A minibinder for a bacteriophage HNH endonuclease

This site on a bacteriophage HNH endonuclease asks a binder to handle two kinds of surface at once. A helix lined with arginines and glutamines, whose tips are well hydrated, runs into loops that expose nonpolar side chains and backbone. Whatever covers them has to make up for the water it displaces.

Target sequence: MVTRSPKFSMRRKTMAIFKRCNRCHELYEGERCQKCHTKISVAYQRRKLKENENLKRYHSRVWQRCRQEVINKYLGYDIWLMGVGIVRACKPAYIHHIVERDENPDLFLDVDNLIPVIHASHEEIHKWYDGGKRAEAIARIEKGKEEFTRRFHDS

Starting binder, 89 residues: NEEEDQEMSETAYFLNQIPVFLARLKHIIIKSLRKLLKHGHHNTKIIIILIILLIIIKILQYIFFELLSEQQEKDDDERERQRRRRRRQ

Co-folded model of the target and the binder:
């Protein structure tokens, strides 16, 4: 008749529901270790930044390959100057986009939309575009492509 | 884009000239091959030599393209560091 003490109020040692984290070995309460959750989020963000840098380098390599293909196509000659009959090697080559990326992104890597030019020609083409002479500039560029073909492929 | 983005180190300038020279040499060799095949002259030794030269030129183009790409990545990283420094002022 002496064993009737339910132990509802004698819990000096209350079992807080603590769990030990498998990663940091710290005790935590709740559904997840807040210390490790914060570390995992930082690690995730670092990985995303690294992935973005790798994508940036990949896109740079794709552009560099396209650039080299354009230079090789025209044997390193300036096509803007070719349009007025001047044969000038590019040292170095700048690449002009006939249709700019903002106008049509699908042509950004299209070799038929690209010509090599010297720096001065690149500046002059932009002055023609900005000065409302875009159609004339494109016509001269097409003349340059035709003259290049005549000099280096048809003869 | 900006003039600074297209400025080149001395190494990148040199590496830009080699691929152009190789492209011109490749063009001459291909033109010579076309003439040989068109006229029906089939000197096998000369054709083999020209093909070997084209293979060598392609290998050299690959090597110099890789070197140029590495140099431009270094130049781009340096320009980005300089831009960050200027913003902090």

All structures and changes in binding described here come from computation, not measurement.

The starting binder lays two helices on the site. On the first, Tyr13 rests on target Lys91 and Pro92, Asn16 hydrogen-bonds to target Arg67, and Arg24 and His27 gather around target Leu75. On the second, Phe65 lies across target Gln64, Arg65 and Gln68, while Glu66 and Glu73 pair with target Arg61 and Asp77 with target Arg57. Each variant is made from, and compared with, the working design, meaning the best one so far.

On this prediction, N16K would make binding much weaker. Binder Asn16 offers target Arg67 a neutral hydrogen-bond partner, whereas lysine brings a positive charge toward that arginine. Repulsion is a plausible cause, though the variant has no reliable pose in which to check it. The mutation is dropped.

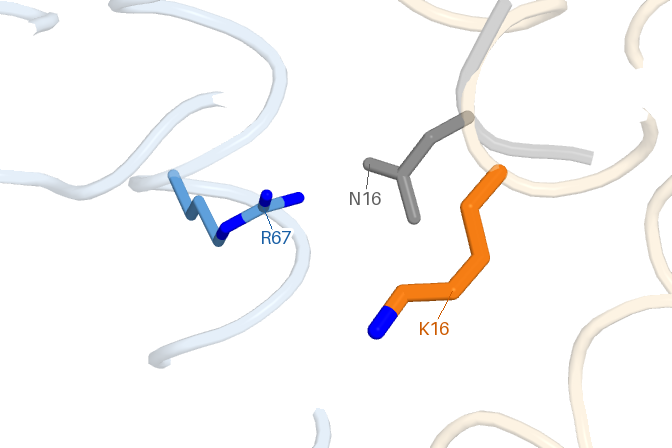
N16K laid onto the earlier pose near target Arg67, with the old side chain gray, the new one orange and the target's residues blue. Only one of the repeated predictions is pictured each time, with dashes for its possible hydrogen bonds; the discussion ignores those that don't recur across predictions.

All told, the Q61N+D77Y variant is predicted to bind about as well as the working design, which stays. Binder position 61 only grazes the target with either amide. Tyr77 gives up the salt bridge to target Arg57 and finds no lasting partner. The pose shifts, bringing binder Met8 onto target Tyr94 and taking binder Arg24 off target Tyr77, among other changes, so gains may offset losses.

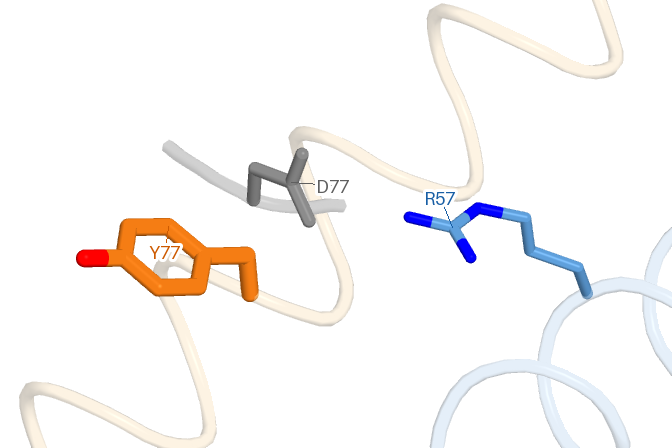
D77Y with target Arg57.

In the Y13W+E66Y variant, the modelled bond with the target is far weaker, and neither mutation is kept. The binder's ring on target Lys91 and Pro92 grows, and an acid paired with target Arg61 disappears. Losing that charge pair could be the cause, but no dependable pose emerges and the two effects cannot be separated.

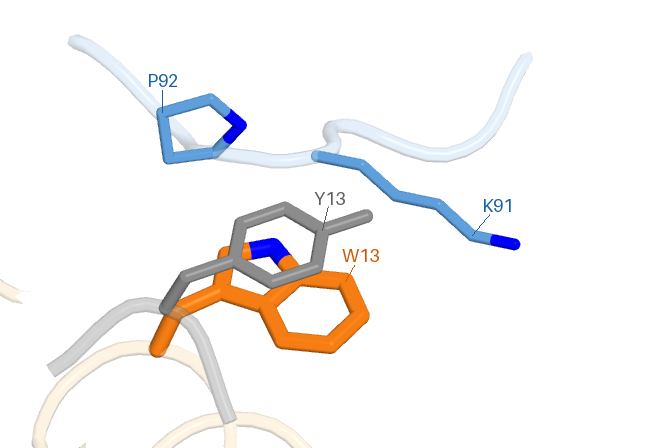
Y13W with target Lys91 and Pro92.

By this calculation, E66A+E80H would weaken binding, so the working design stands. Alanine cannot replace the salt bridge from binder Glu66 to target Arg61, while binder Glu80 has no stable contact to lose. Suspicion again falls on position 66, although the mutation is not tested alone and the variant's placement is uncertain.

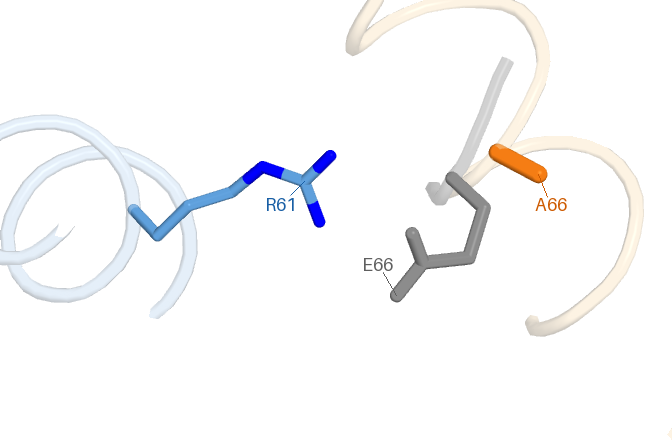
E66A laid onto the earlier pose beside target Arg61.

Overall, the E3S variant is expected to bind much as before, and it is not adopted. Binder Glu3, in the terminal loop, touches target His119 but sits near the like charge of target Glu123. Serine gives up both the contact and the possible repulsion. New hydrogen bonds from binder Glu2 to target His97 and from binder Gln6 to the backbone of target Ile95 bring no evident net benefit.

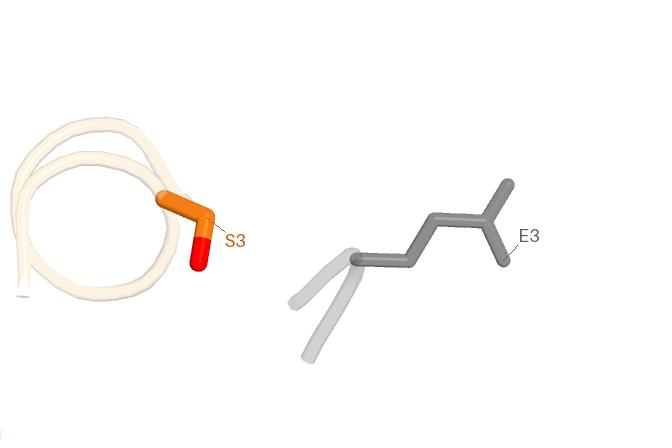
E3S, with the old binder laid onto the new pose and no target residue near enough to draw.

In the S69L variant, the predicted bond with the target is stronger, and this becomes the working design. Binder Ser69, on the second helix, reaches only target Arg61, while leucine spans both Arg61 and Gln64. Arginine and glutamine have hydrocarbon stems beneath their polar tips, and leucine probably gains by covering them while leaving the tips free to pair.

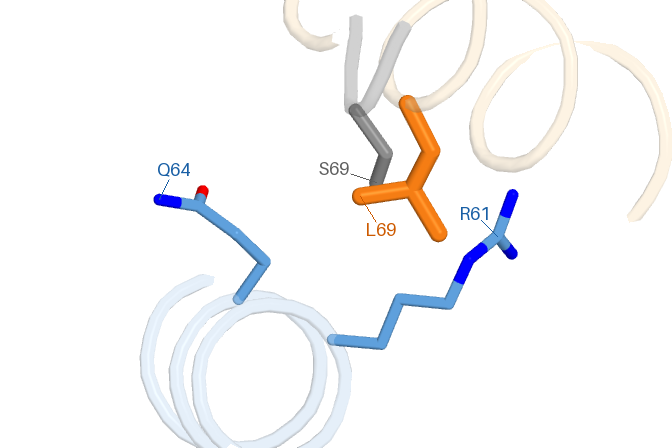
S69L with target Arg61 and Gln64.

On this prediction, R24E+E73D would weaken binding sharply, and the pair is discarded. Binder Arg24 lies against target Leu75 and Tyr77 and hydrogen-bonds to the Leu75 backbone. Glutamate, which cannot donate such a bond, keeps only the packing on Leu75. Binder Asp73 still pairs with target Arg61 and also touches target Arg57, so the visible losses point toward position 24 without clearing the shorter acid.

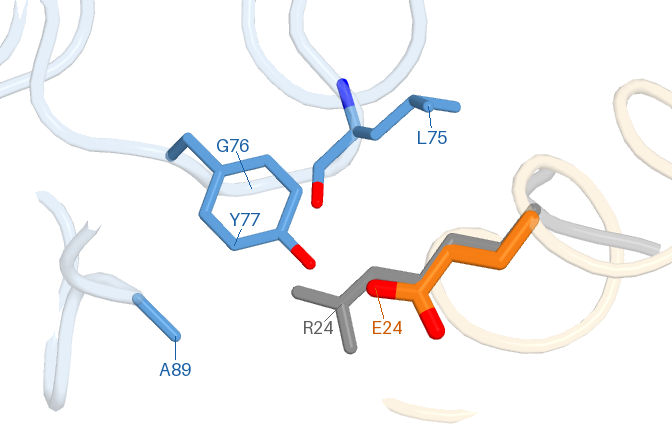
R24E with target Leu75, Gly76, Tyr77 and Ala89.

Taken together, K31R+L68M+D77P leaves computed binding about the same and is not carried forward. Binder position 31 trades glancing contact with target Phe152 and Ser155 for a brush with Asp154, and binder Met68 only skims target Gln64 and Gln68. Pro77 removes the salt bridge to target Arg57 and is a poor helix former, which suggests that the interface depends little on this position.

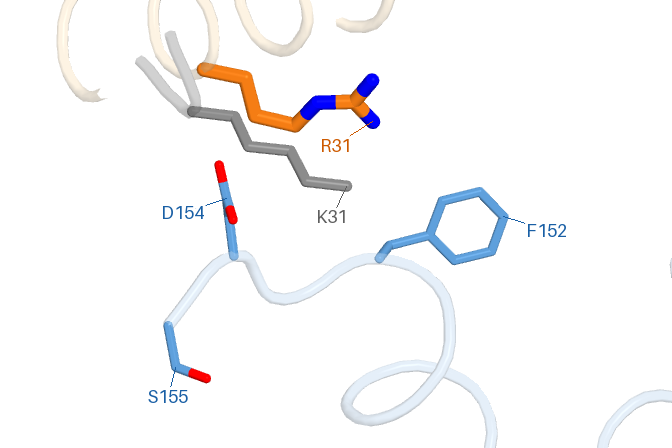
K31R with target Phe152, Asp154 and Ser155.

In the V20K+F65N+L68T variant, predicted binding is far weaker than in the working design, which is retained. The binder loses its ring across target Gln64, Arg65 and Gln68, shortens its side chain at 68, and puts a long, charged lysine where valine sits near target Ile71, Leu75 and Gly76. Loss of nonpolar surface in the middle of the interface is a reasonable explanation, but there is no trustworthy pose to confirm it.

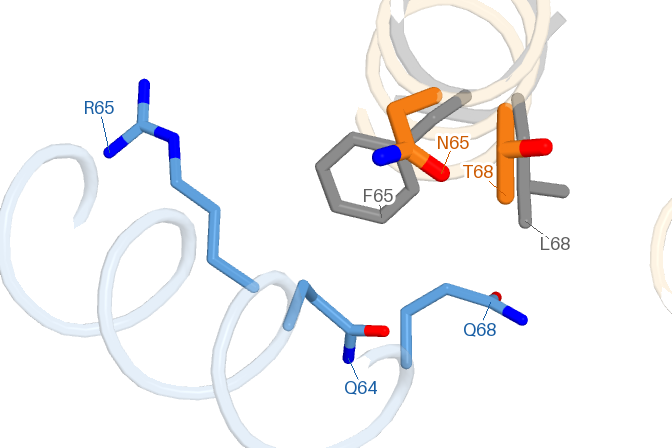
F65N+L68T laid onto the earlier pose with target Gln64, Arg65 and Gln68.

As modelled, Y62E+F65M would strengthen binding, and both mutations join the working design. Binder Tyr62 has no lasting contact, whereas glutamate forms a salt bridge with target Arg65. Binder Met65 covers the same residues as the phenylalanine did, and nearby, binder Leu69 now reaches target Arg65 and binder Gln72 settles against target Gln64. Both the new charge pair and the more flexible side chain may contribute.

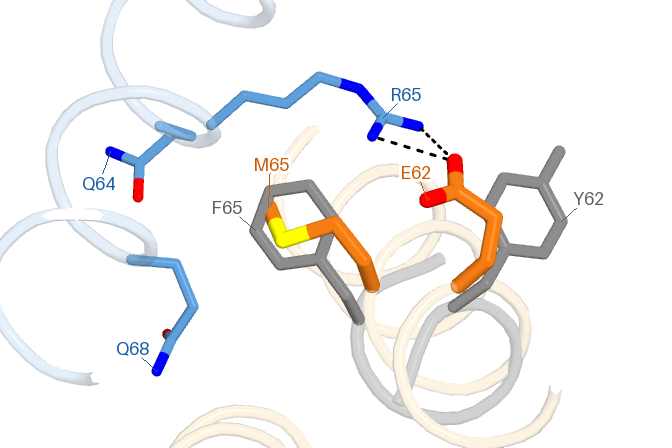
Y62E+F65M with target Gln64, Arg65 and Gln68.

All told, the H27Y variant is predicted to bind about equally well, so histidine stays. Binder His27 touches target Leu75, Phe152 and His153 and hydrogen-bonds to the Phe152 backbone. Tyrosine keeps only the packing on Leu75 and Phe152, and its larger ring may compensate for what is lost.

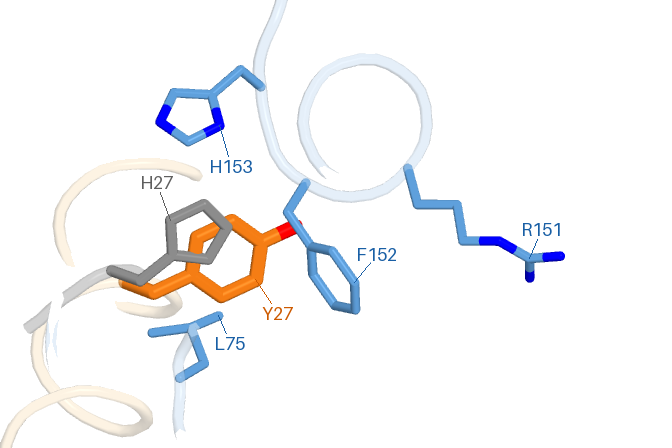
H27Y with target Leu75, Arg151, Phe152 and His153.

In the V20A+K31E+E66D variant, the computed bond with the target is much weaker, and the set is dropped. Binder Glu66 by now pairs with both target Arg61 and Arg65, and aspartate may be too short to do so. Alanine also trims the binder's light contact around target Leu75, while the charge reversal at 31 affects a residue with no steady partner. Without a reliable pose, the cause stays open.

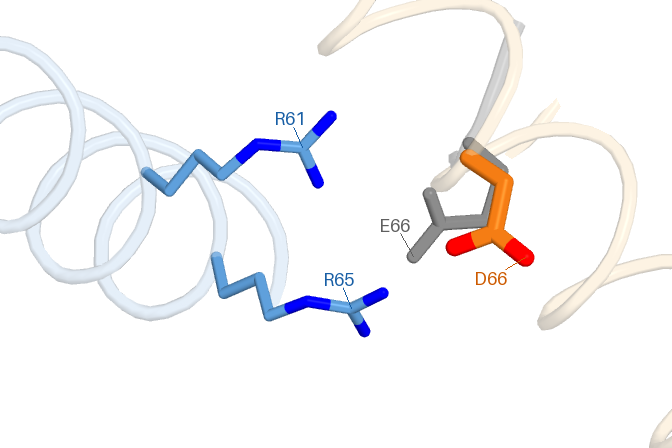
E66D laid onto the earlier pose with target Arg61 and Arg65.

On this prediction, Y13W+P19Q+L68F would make binding stronger, and all three are carried forward. Two faint contacts become firmer, with binder Trp13 against target Lys91 and binder Phe68 against target Gln64. Binder Gln19 keeps the proline's contact with target Gln68, and binder Asn16 moves its hydrogen bond there from target Arg67. Larger rings and the removal of a helical proline could each help. Tryptophan is evidently acceptable here, which casts further suspicion on E66Y in the earlier pairing.

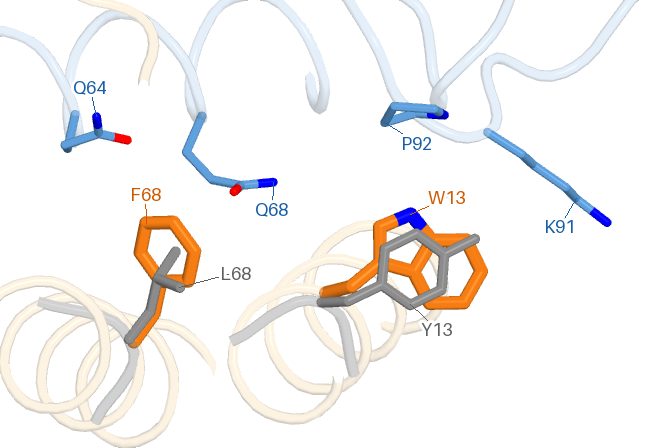
Y13W+L68F with target Gln64, Gln68, Lys91 and Pro92.

Altogether, the Q6N+N16Y+H27N variant is predicted to bind more strongly and becomes the working design. Binder Tyr16 exchanges the hydrogen bond to target Gln68 for packing on target Ile71 and Pro92 and a bond to the Ala93 backbone. A ring tipped with a hydroxyl seems well suited to that mixed patch, though its share of the gain is not isolated. Binder Asn6 finds target Tyr94 where glutamine had no steady contact, and binder Asn27 preserves the contact with target Leu75 and the bond to the Phe152 backbone. Elsewhere, binder Gln19 bonds to target Asn72 and binder Arg34 to the backbone of target His153, while binder Met65 and Phe68 leave target Gln64.

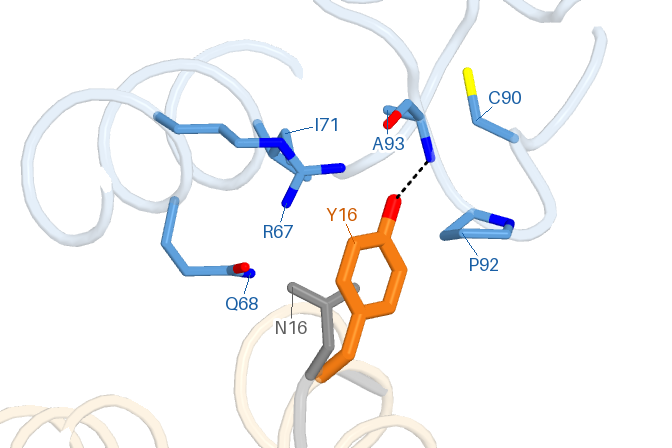
N16Y with target Arg67, Gln68, Ile71, Cys90, Pro92 and Ala93.

In the V20T+K31R+M65Y variant, modelled binding is weaker than in the working design, which stays. Binder Tyr65 adds contact with target Gln64 and a bond to the backbone of target Arg65, and binder Arg31 adds contact with target Phe152. However, binder Thr20 only grazes target Gly76, where valine sat snugly, and binder Gln19, Arg24 and Phe68 lose interactions with target Asn72, Leu75 and Gln68, respectively. Extra bulk at 65 or polarity at 20 may unsettle the neighbouring contacts.

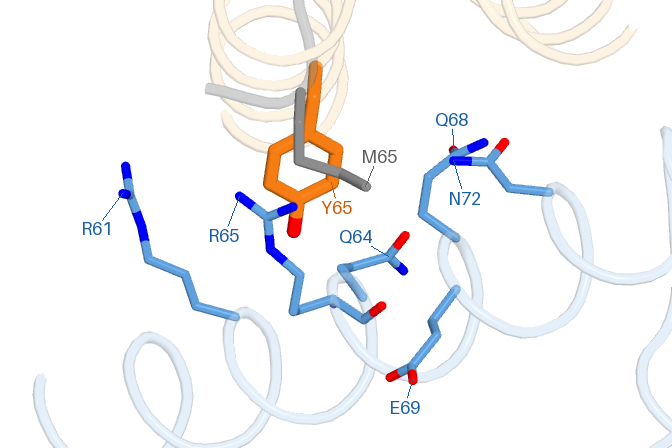
M65Y with target Arg61, Gln64, Arg65, Gln68, Glu69 and Asn72.

By this calculation, L69A+E73D+R84E would weaken binding greatly, and none is kept. Binder Ala69 no longer reaches target Arg65, and reversing binder Arg84 breaks its salt bridge with target Glu53. Binder Asp73 holds target Arg61 and adds polar links to target Arg57 and Ser60, but the first helix loses interactions with target Asn72, Gly76 and Phe152. Shrinking position 69 is a likely contributor, given leucine's advantage over serine, although E73D now features in two large setbacks.

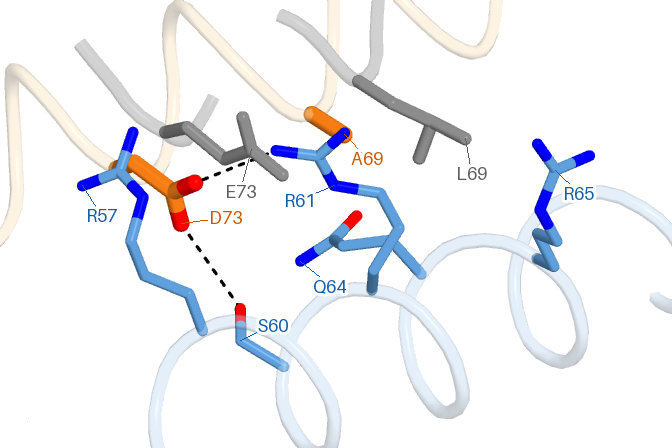
L69A+E73D with target Arg57, Ser60, Arg61, Gln64 and Arg65.

Overall, the E4R+R84V variant is expected to bind about the same, and the working design is unchanged. Binder Glu4 only brushes target Arg67, Tyr94 and Ile95, and arginine there holds nothing steadily. Binder Val84 forfeits the salt bridge to target Glu53 at no apparent cost, suggesting that this peripheral pair matters little.

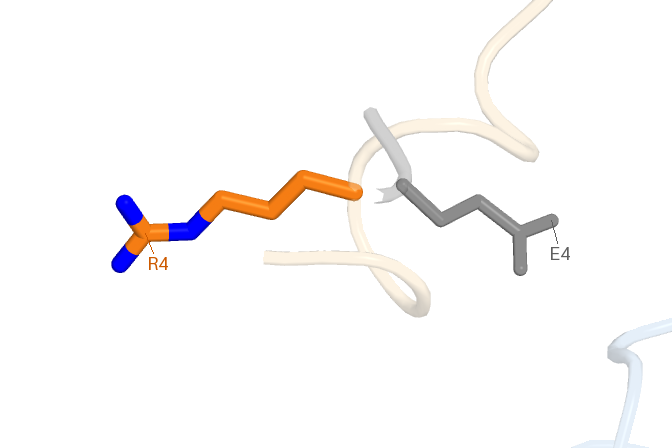
E4R, with the old binder laid onto the new pose and no target residue within drawing range.

In the L69F variant, the predicted bond with the target is far weaker, so leucine remains. Binder Phe69 touches target Arg61, Gln64 and Arg65 just as leucine does, and the differences appear farther away. Binder Tyr16 shifts its backbone bond from target Ala93 to Cys90, binder Gln19 loses its bond to target Asn72, and binder Phe68 leaves target Gln68. The rigid ring probably fits poorly enough to disturb the seating of both helices.

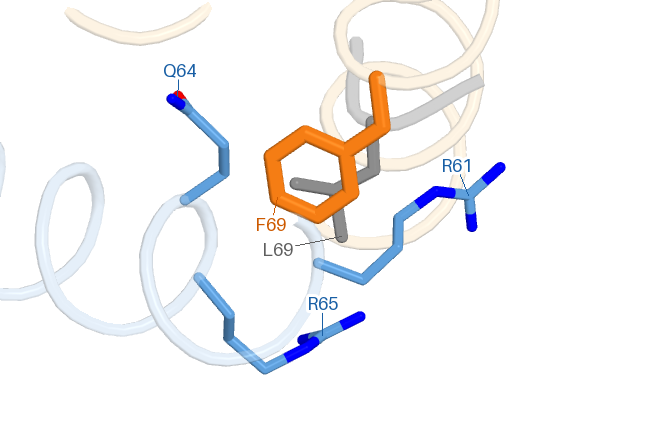
L69F with target Arg61, Gln64 and Arg65.

The best design overall carries Q6N+Y13W+N16Y+P19Q+H27N+Y62E+F65M+L68F+S69L. It is predicted to bind far better than the starting binder, with a confidently modelled interface.

Final sequence: NEEEDNEMSETAWFLYQIQVFLARLKNIIIKSLRKLLKHGHHNTKIIIILIILLIIIKILQEIFMELFLEQQEKDDDERERQRRRRRRQ

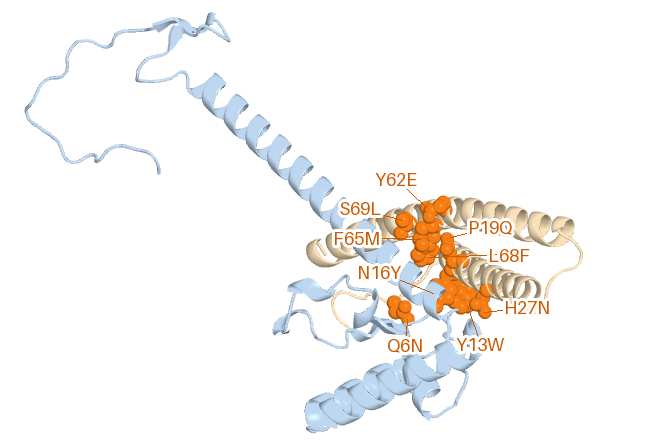
The final complex, with the target pale blue, the binder pale orange and side chains that differ from the start as orange spheres.

Along the target's arginine-rich helix, the predictions favor medium-sized nonpolar side chains flanked by glutamates. Binder Leu69 has the clearest support, since serine does worse and phenylalanine far worse in single comparisons. Beside it, binder Met65 and Phe68 supply packing, while binder Glu62, Glu66 and Glu73 meet target Arg65 and Arg61.

On the binder's first helix, the predictions favor aromatic rings at 13 and 16 against target Lys91, Pro92 and Ile71, and valine at 20 against target Gly76. Binder Gln19, Arg24 and Asn27 provide hydrogen bonds to target Asn72 and to the backbones of target Leu75 and Phe152. Most of these preferences rest on combined mutations and are correspondingly less certain.

Binder positions 3, 4, 77 and 84 appear tolerant, even where a salt bridge is lost. The clearest things to avoid are lysine at 16 and phenylalanine at 69. The predictions also disfavor combinations that remove or shorten binder Glu66, shorten Glu73, reverse Arg24, replace Val20, put asparagine or tyrosine at 65, or shrink Leu69.